# Designing a minibinder against SecB

The target is the protein-export protein SecB from Alphaproteobacteria.

Target sequence: MSEETTQPEVRQVSQYIKDLSFENPKGTAGLNMASKKRPDIDIGVQVQGNKLEDDHYESVIHLNVTAKVDGEVMFLVELAYGSVWIFKDVPQDQLSPLVLIHAPSMAFPFARRIIADVTRDGSFPPLMMDPIDFAALYRRNQDNQASGETETPESIN

Starting binder sequence: QLNLGDPDEEIDEPGRVRVRKDQPPSQAAALFAVIRRHNRYVLRLLTNPDVDVTALEPPRPYTPPDGGDPDYVYYEQRMRITFRQ

Predicted complex (target, then binder):
């Protein structure tokens, strides 16, 4: 061992809900409308990465779900779902992909379950989200940053 | 550092939600029930199959450090995580 040999450490420490909101603006009338006609679902997704102390990093999935019938909102869900990771002795150019692709990919099934639970608890059929391609989202953000048009990570889908 | 042989370990954690001002305050309680159910599910998967998560108090309003979004009321609820064996 003539020189320091370091092995990368990639480990999830915790997951948690940072922020959660649910709106049902029409109440019972919206439930009746949604039972008679399948809502149109619009989902906004952003991922935010934060450096914490030491080798800890936070990855946050921001989900904004809107369900409409005939242009009227049946429900809205906003979720900020965080996970904390240790990334130690990792090449510098790998930190962004780990925080913005790997971490949210691992955390997403849990965030998806929350969306289903909240919609069901709001008396709607549970909303099961399709998988999200976080690598594609990351590449879009990379392309925007290269063009100089992006000002904040949270403004990008 | 947790001793896995200890019968009951308790950790108190705050949960936080926000509810639009035009929504009933009971919405906060519903959202915290989702949070407690989720935290129990995750902790049972990742650590101990007998974990429970309970509310220590009703939700209470609070002011976020940055003042928050004025269209929302922000709520906090203390939760207890119990690691049973």
């Amino acid at each position: 061992m003539s020189e320091e040999t370091t092995q990368p450490e990639v480990r999830q420490v915790s997951q948690y809900i940072k922020d959660l909101s649910f709106e049902n603006p029409k109440g019972t009338a919206g439930l009746n409308m949604a039972s008679k006609k399948r809502p149109d679902i619009d989902i906004g997704v952003q991922v935010q990465g934060n450096k914490l102390e030491d080798d800890h990093y936070e990855s946050v999935i921001h989900l904004n779900v809107t369900a409409k019938v005939d242009g009227e909102v049946m429900f809205l869900v906003e979720l900020a779902y965080g996970s904390v990771w240790i990334f130690k002795d990792v090449p510098q150019d790998q930190l962004s992909p780990l925080v913005l692709i790997h971490a949210p990919s691992m955390a997403f099934p849990f965030a998806r379950r929350i969306i289903a639970d909240v919609t069901r608890d709001g008396s709607f059929p549970p909303l099961m989200m399709d998988p999200i391609d976080f690598a594609a989202l990351y590449r879009r953000n990379q392309d925007n940053q290269a063009s100089g048009e992006t000002e904040t990570p949270e403004s990008i889908n | 550092q947790l001793n896995l042989g200890d019968p009951d370990e308790e950790i108190d954690e705050p949960g936080r939600v926000r509810v639009r001002k035009d929504q009933p305050p009971s919405q906060a309680a519903a959202l915290f029930a989702v949070i407690r159910r989720h935290n129990r599910y995750v902790l049972r998967l990742l650590t101990n199959p007998d974990v429970d998560v309970t509310a220590l108090e009703p939700p209470r309003p609070y002011t976020p450090p940055d003042g928050g979004d004025p269209d929302y009321v922000y709520y906090e609820q203390r939760m207890r995580i119990t690691f049973r064996q």

All structures and effects on binding described here are computational predictions, not measurements.

## Trial 1: A30I, I35V and N39Y

Following A30I, I35V and N39Y, the binder is predicted to bind less tightly than the starting design. All three lie in its first helix, where Ile35 rests against target Ile17, while Ala30 and Asn39 make no steady contact. The variant cannot be placed reliably on SecB, so no single mutation can be blamed. The starting design stays.

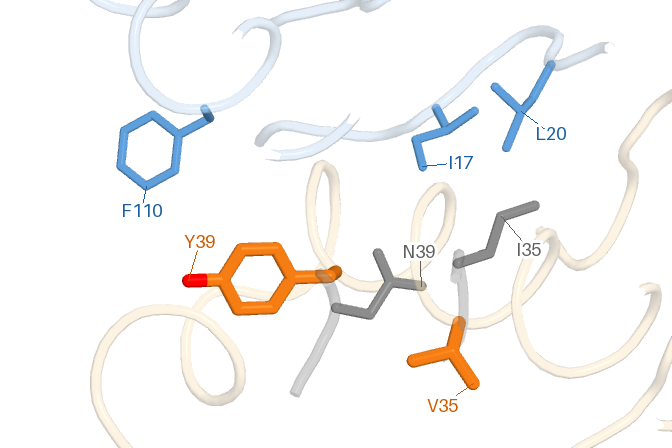
I35V and N39Y are overlaid on the earlier pose near target Ile17, Leu20 and Phe110, with old side chains gray, new ones orange and target residues blue. Here and below, any dashes link polar atoms that lie close in one sampled model; a bond that most other predictions lack is treated as absent in the text.

## Trial 2: V34W, R37Y and L45V

Introduced into the starting design, V34W, R37Y and L45V produce a predicted loss in binding. Along the original helix, Val34 touches target Leu20 and Val118, Arg37 forms salt bridges with target Asp117 and Asp121, and Leu45 meets target Phe110. The variant's position is uncertain, but crowding by tryptophan and removal of the positive charge are plausible causes. The mutations are discarded.

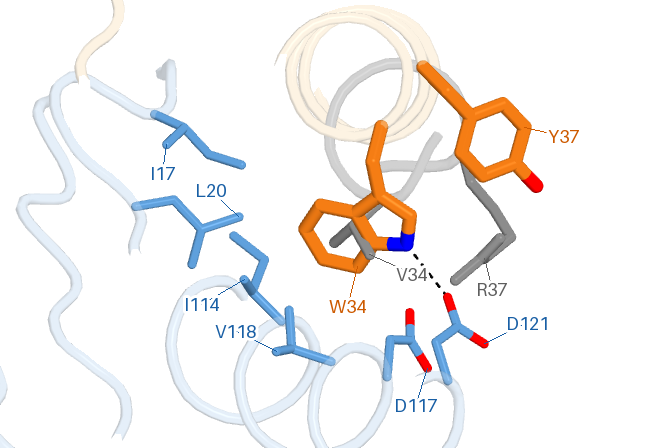
V34W and R37Y are shown with target Leu20, Asp117, Val118 and Asp121.

## Trial 3: A30I

Versus the starting design, the A30I variant is probably the weaker binder. Ala30 has no steady target partner, and the isoleucine variant yields no dependable complex, so the contacts offer no explanation. The binder keeps its alanine.

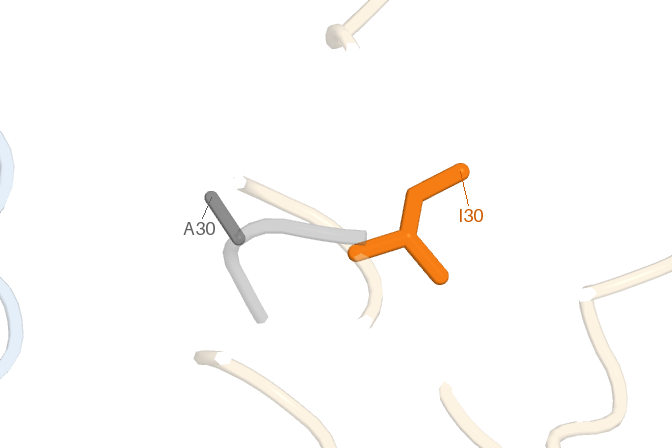
A30I is overlaid on the earlier pose, with no target residue near enough to draw.

## Trial 4: L31V, I35M and R37S

Together, L31V, I35M and R37S weaken predicted affinity. In the starting helix, Leu31 lies against target Leu20 and Ser21, and Ile35 against target Ile17. No clear binding mode emerges for the variant. Valine has less reach than leucine, and serine cannot replace the salt bridges of Arg37, so either may contribute. None of the three is kept.

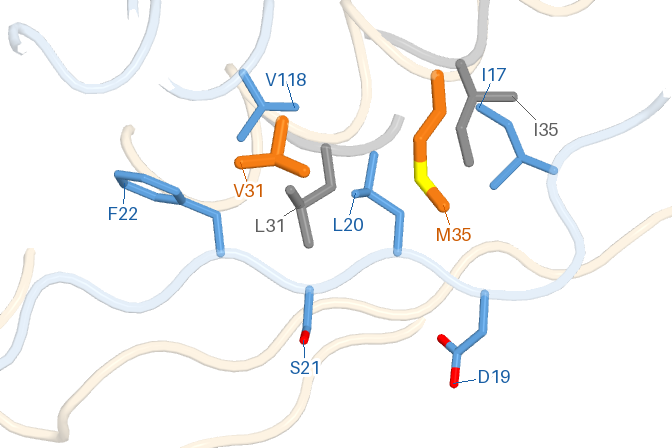
L31V and I35M are shown with target Ile17, Leu20 and Ser21.

## Trial 5: R18E

With R18E in place, the binder is expected to bind more loosely. Arg18, in its first strand, forms salt bridges with target Asp19 and Glu78, while its backbone hydrogen-bonds to that of target Leu20. The variant has no reliable pose, plausibly because glutamate brings a negative charge to an acidic patch. Arg18 stays.

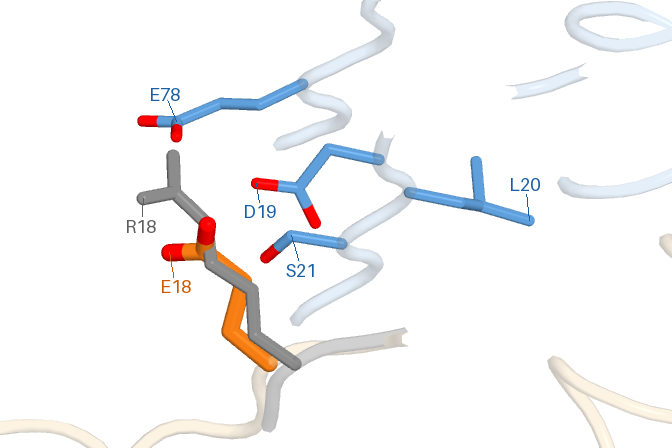
R18E is shown with target Asp19, Leu20, Ser21 and Glu78.

## Trial 6: A30I, N39Y and L45R

The variant with A30I, N39Y and L45R is set against the starting design, and its predicted binding is far superior. Where Asn39 had no steady partner, Tyr39 lies against target Tyr16 and hydrogen-bonds to the backbone of target Ile17. Ile30 just grazes target Asp121. Arg45 retains leucine's contact with target Phe110, which its long hydrocarbon stem can supply. Elsewhere, binder Arg18 and Gln23 gain hydrogen bonds, and Val34 trades target Leu20 for Asp121.

Tyr39 is a tempting explanation, but A30I and N39Y were also present in the loss of trial 1, so the credit belongs to the combination. This variant becomes the best design so far.

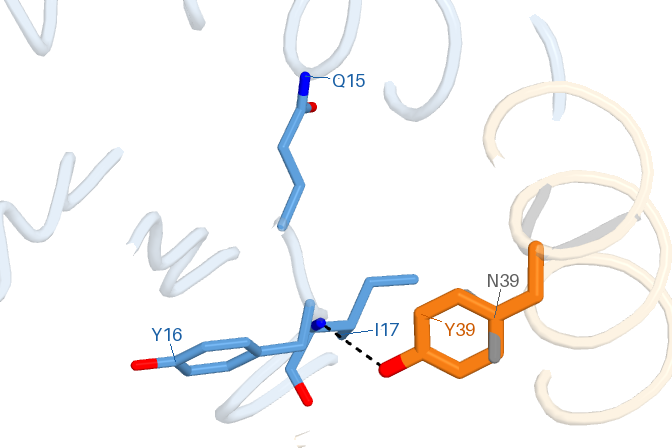
N39Y is shown with target Gln15, Tyr16 and Ile17.

## Trial 7: Q23G, I30M and V34I

Following Q23G, I30M and V34I, the binder is predicted to bind about as tightly as the best design so far. Glycine gives up the contacts that loop residue Gln23 makes with target Glu23 and Asn24. Met30 reaches target Phe22 as well as Asp121, and Ile34 keeps valine's target partners, Asp117, Val118 and Asp121. Added packing may offset the loop's loss. The mutations are not carried forward.

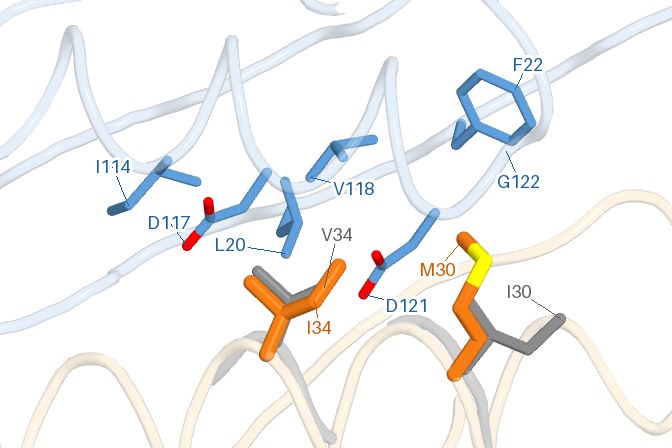
V34I and I30M are shown with target Phe22, Asp117, Val118 and Asp121.

## Trial 8: Y41W

Introduced into the best design so far, Y41W produces a large predicted loss in binding. Tyr41, on the binder's first helix, nestles against target Phe110 and Arg113. With tryptophan, the complex cannot be modelled with confidence. The larger ring system may fit poorly, or the tyrosine hydroxyl may be missed. Tyr41 remains.

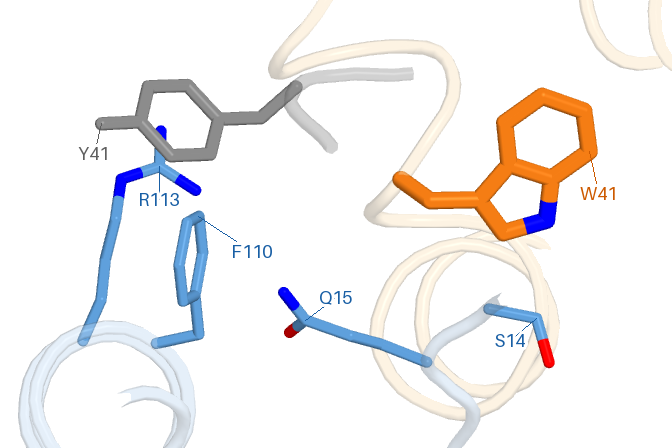
Y41W is overlaid on the earlier pose beside target Phe110 and Arg113.

## Trial 9: H38Y

Versus the best design so far, the H38Y variant is probably a much weaker binder. His38 sits among target Ile17, Tyr81, Phe110 and Ile114 and hydrogen-bonds to Tyr81. Tyrosine preserves that bond and most of the packing but loses Phe110.

Its neighbors suffer too: binder Arg37 loses target Asp117, Tyr41 loses Phe110, and Val42 loses Gln15. This suggests that the longer side chain unseats the helix. His38 is retained.

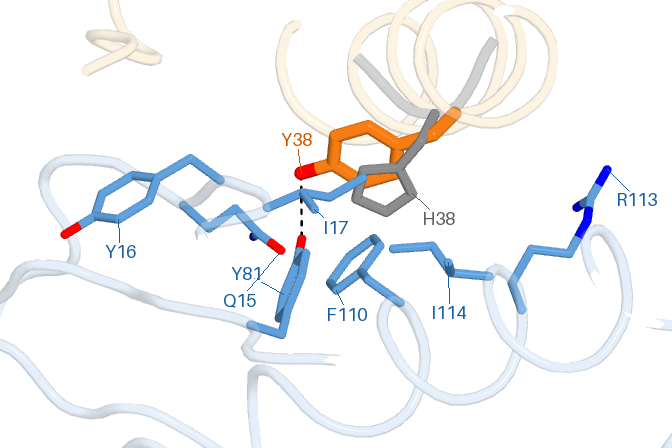
H38Y is shown with target Ile17, Tyr81, Phe110 and Ile114.

## Trial 10: L31T, R45W and Y72N

Combined, L31T, R45W and Y72N sharply weaken predicted affinity. Beforehand, Leu31 touches target Leu20, Arg45 touches target Phe110, and Tyr72, in the binder's third strand, hydrogen-bonds to target Glu23. The variant's placement is unresolved. A polar threonine beside leucine, a bulky tryptophan or a shorter hydrogen-bond donor could each be responsible. All are dropped.

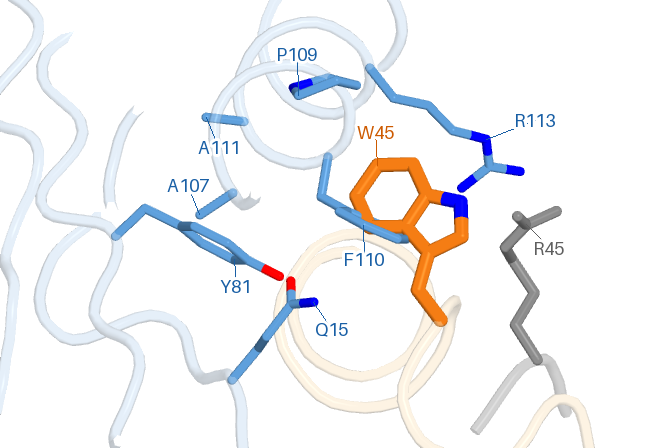
R45W is overlaid on the earlier pose near target Pro109, Phe110 and Arg113.

## Trial 11: P25A, I35V and T47V

With P25A, I35V and T47V in place, the binder is expected to bind more tightly. Helix positions 25 and 47 make no steady target contact before or after, and Val35 keeps target Ile17 while giving up Leu20. The new contacts appear at the binder's N-terminus, where Gln1 meets target Ser14 and Leu2 pairs its backbone with target Gln15. Binder Arg18 meanwhile loses its hydrogen bond to target Ser21.

The effect may be indirect, through the shape or seating of the helix, and cannot be assigned to one mutation. All three enter the best design so far.

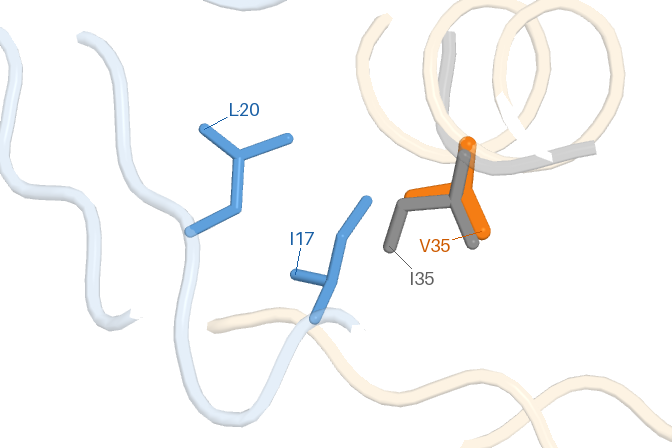
I35V is shown with target Ile17 and Leu20.

## Trial 12: L2F

The L2F variant is set against the best design so far, and its predicted binding is about the same. Leu2, in the N-terminal loop, lies against target Gln15 and pairs with its backbone, whereas Phe2 only brushes target Ser14. Binder Val42 regains Gln15. Leucine's particular contacts therefore seem dispensable, but without a gain Leu2 stays.

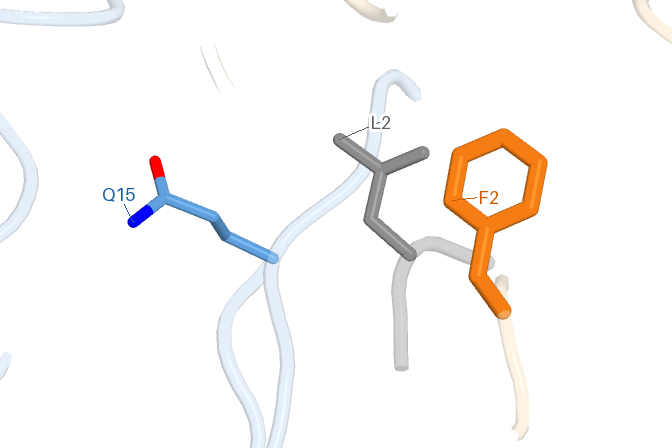
L2F is shown with target Gln15.

## Trial 13: L2G

Following L2G, the binder is predicted to bind less tightly. Glycine makes no steady contact, and although binder Val42 again picks up target Gln15, binder Gln1 now lets go of both Ser14 and Tyr16 on the target. Since phenylalanine is tolerated here, glycine's flexibility may be what loosens the terminus. Leu2 is kept.

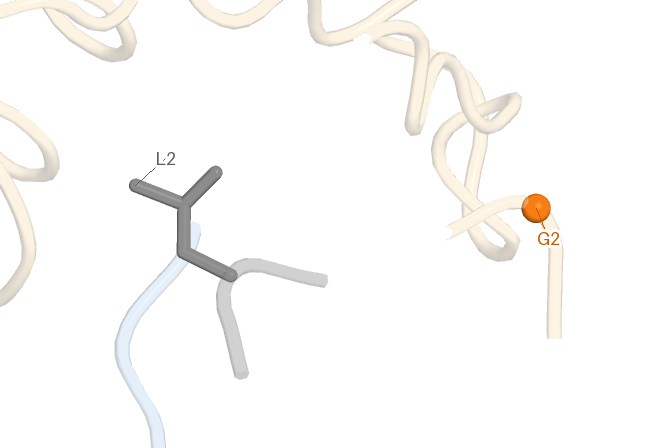
L2G is shown with the old binder laid onto the new pose and no target residue near enough to draw.

## Trial 14: Q1N, Y39A and V42L

Introduced into the best design so far, Q1N, Y39A and V42L produce a large predicted loss in binding. The shorter Asn1 keeps target Tyr16 but loses the hydrogen bond to Ser14. Ala39 abandons tyrosine's contacts with target Tyr16 and Ile17, while Leu42 adds target Gln15 to Phe110. Binder Leu2 and Leu4 also lose contacts. The hold on this target strand appears to weaken at several points, and the set is discarded.

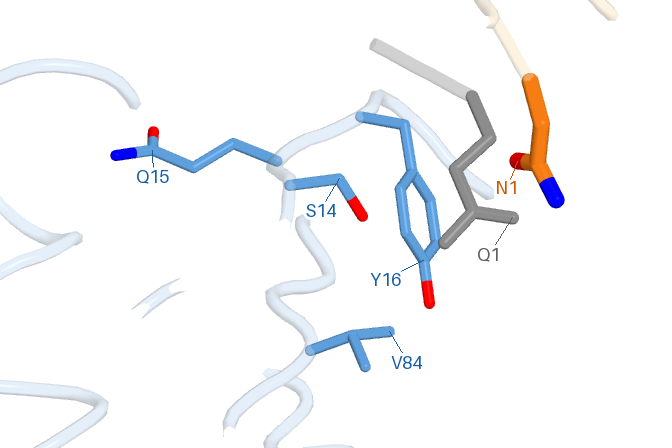
Q1N is shown with target Ser14, Gln15, Tyr16 and Val84.

## Trial 15: V17L, R18Y and Q23N

Versus the best design so far, the variant with V17L, R18Y and Q23N is probably a much weaker binder. Binder Val17 normally rests on target Leu20, Arg18 pairs with target Asp19 and Glu78, and Gln23 hydrogen-bonds to the backbone of target Asn24. The mutations alter this strand and loop together, and with no trustworthy pose their effects cannot be separated. None is adopted.

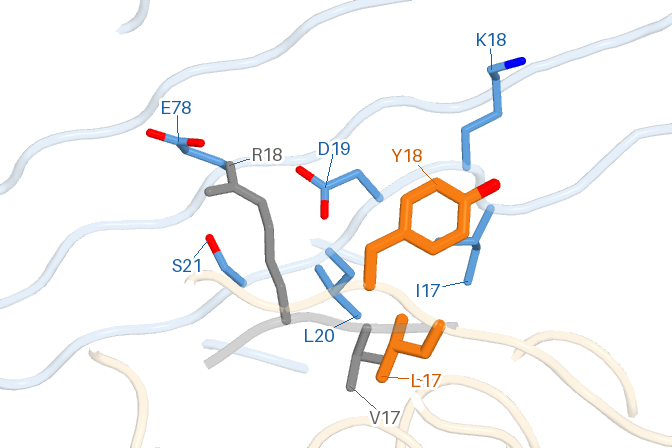
R18Y and V17L are shown with target Asp19, Leu20, Ser21 and Glu78.

## Trial 16: Q27I

On its own, Q27I improves predicted affinity. Gln27, early in the binder's first helix, hydrogen-bonds to the backbone of target Phe22, whereas isoleucine packs against that residue. Binder Ile30, Leu31 and Arg45 also gain packing with target Asp121, Val118 and Phe110, respectively. A nonpolar contact seems to seat the helix better than the hydrogen bond does. Q27I joins the best design so far.

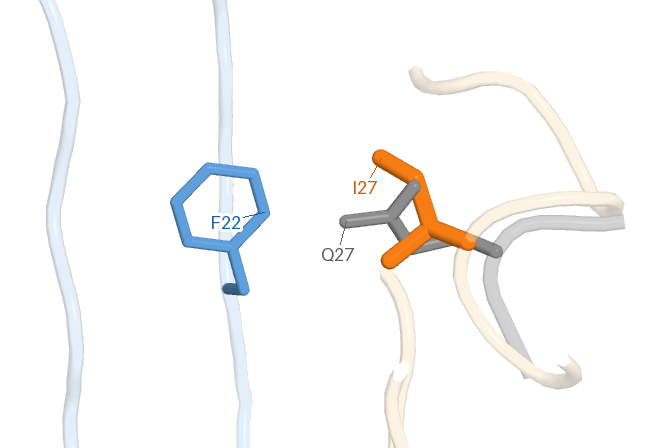
Q27I is shown with target Phe22.

## Trial 17: N3T, R18Y and Y72F

With N3T, R18Y and Y72F in place, the binder is expected to bind about as before. Tyr18 loses the salt bridges but hydrogen-bonds to target Glu78 and preserves the backbone pairing with target Leu20. Binder Arg16 takes over the salt bridge to target Asp19 and adds backbone bonds. Phe72 lacks the hydroxyl that bonded to target Glu23, and Thr3 loses a faint contact with target Val13.

Compensation by Arg16 may explain the tie, which shows that R18Y need not cause a loss like that of trial 15. The mutations are not kept.

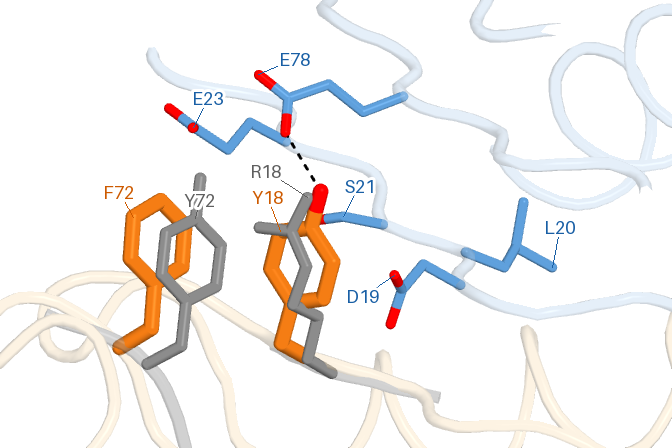
R18Y and Y72F are shown with target Asp19, Leu20, Glu23 and Glu78.

## Trial 18: L4A, R45E and Y72K

The variant with L4A, R45E and Y72K is set against the best design so far, and its predicted binding is far inferior. Leu4 lies along target Gln12, Val13 and Ser14 and pairs with the Val13 backbone; alanine keeps none of this. Glu45 leaves target Phe110, and binder Gln1 also detaches. Lys72 gains salt bridges to target Glu23 and Glu78, but these apparently cannot offset the losses. The set is dropped.

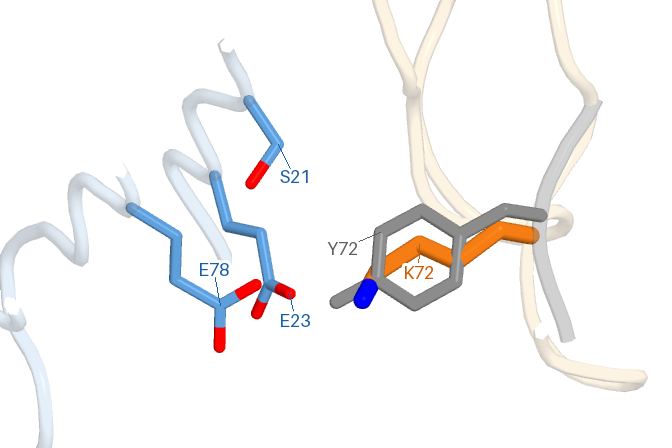
Y72K is shown with target Ser21, Glu23 and Glu78.

## The final design

The best design overall comes from trial 16 and carries P25A, Q27I, A30I, I35V, N39Y, L45R and T47V. Its interface is modelled with confidence, and it is predicted to bind far better than the starting design.

Final sequence: QLNLGDPDEEIDEPGRVRVRKDQPASIAAILFAVVRRHYRYVLRRLVNPDVDVTALEPPRPYTPPDGGDPDYVYYEQRMRITFRQ

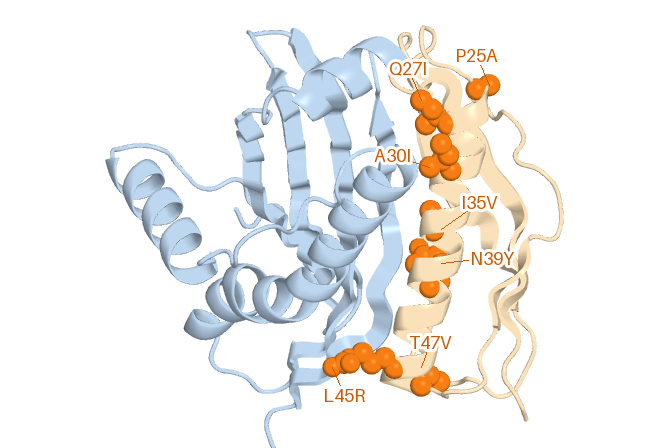
The final complex shows SecB in pale blue and the binder in pale orange, with side chains that differ from the start as orange spheres.

## What SecB wants from a binder

The predictions favor a closely fitted helix across target Ile17, Tyr81, Phe110, Ile114 and Val118. Single mutations support histidine at binder position 38, tyrosine at 41 and isoleucine at 27, beside target Phe22. Enlarging either ring, as in H38Y or Y41W, is strongly disfavored.

The best model also has aliphatic side chains at binder positions 30, 31, 34, 35 and 42, Tyr39 against target Tyr16 and Ile17, and Arg45 against target Phe110. The evidence for these comes from combinations, and A30I alone is unfavorable in the starting design.

The target's acidic patches appear to favor positive or hydrogen-bonding partners: binder Arg37 for Asp117 and Asp121, and binder Arg18 for Asp19 and Glu78. At position 18, glutamate is best avoided, while tyrosine can be tolerated with Arg16 supplying the charge.

Finally, the predictions favor backbone pairing with the target's strand, through binder residues 4 and 18. Gln1 and Leu4 help hold the N-terminus there in the model, and position 2 does better with a large hydrophobic side chain than with glycine.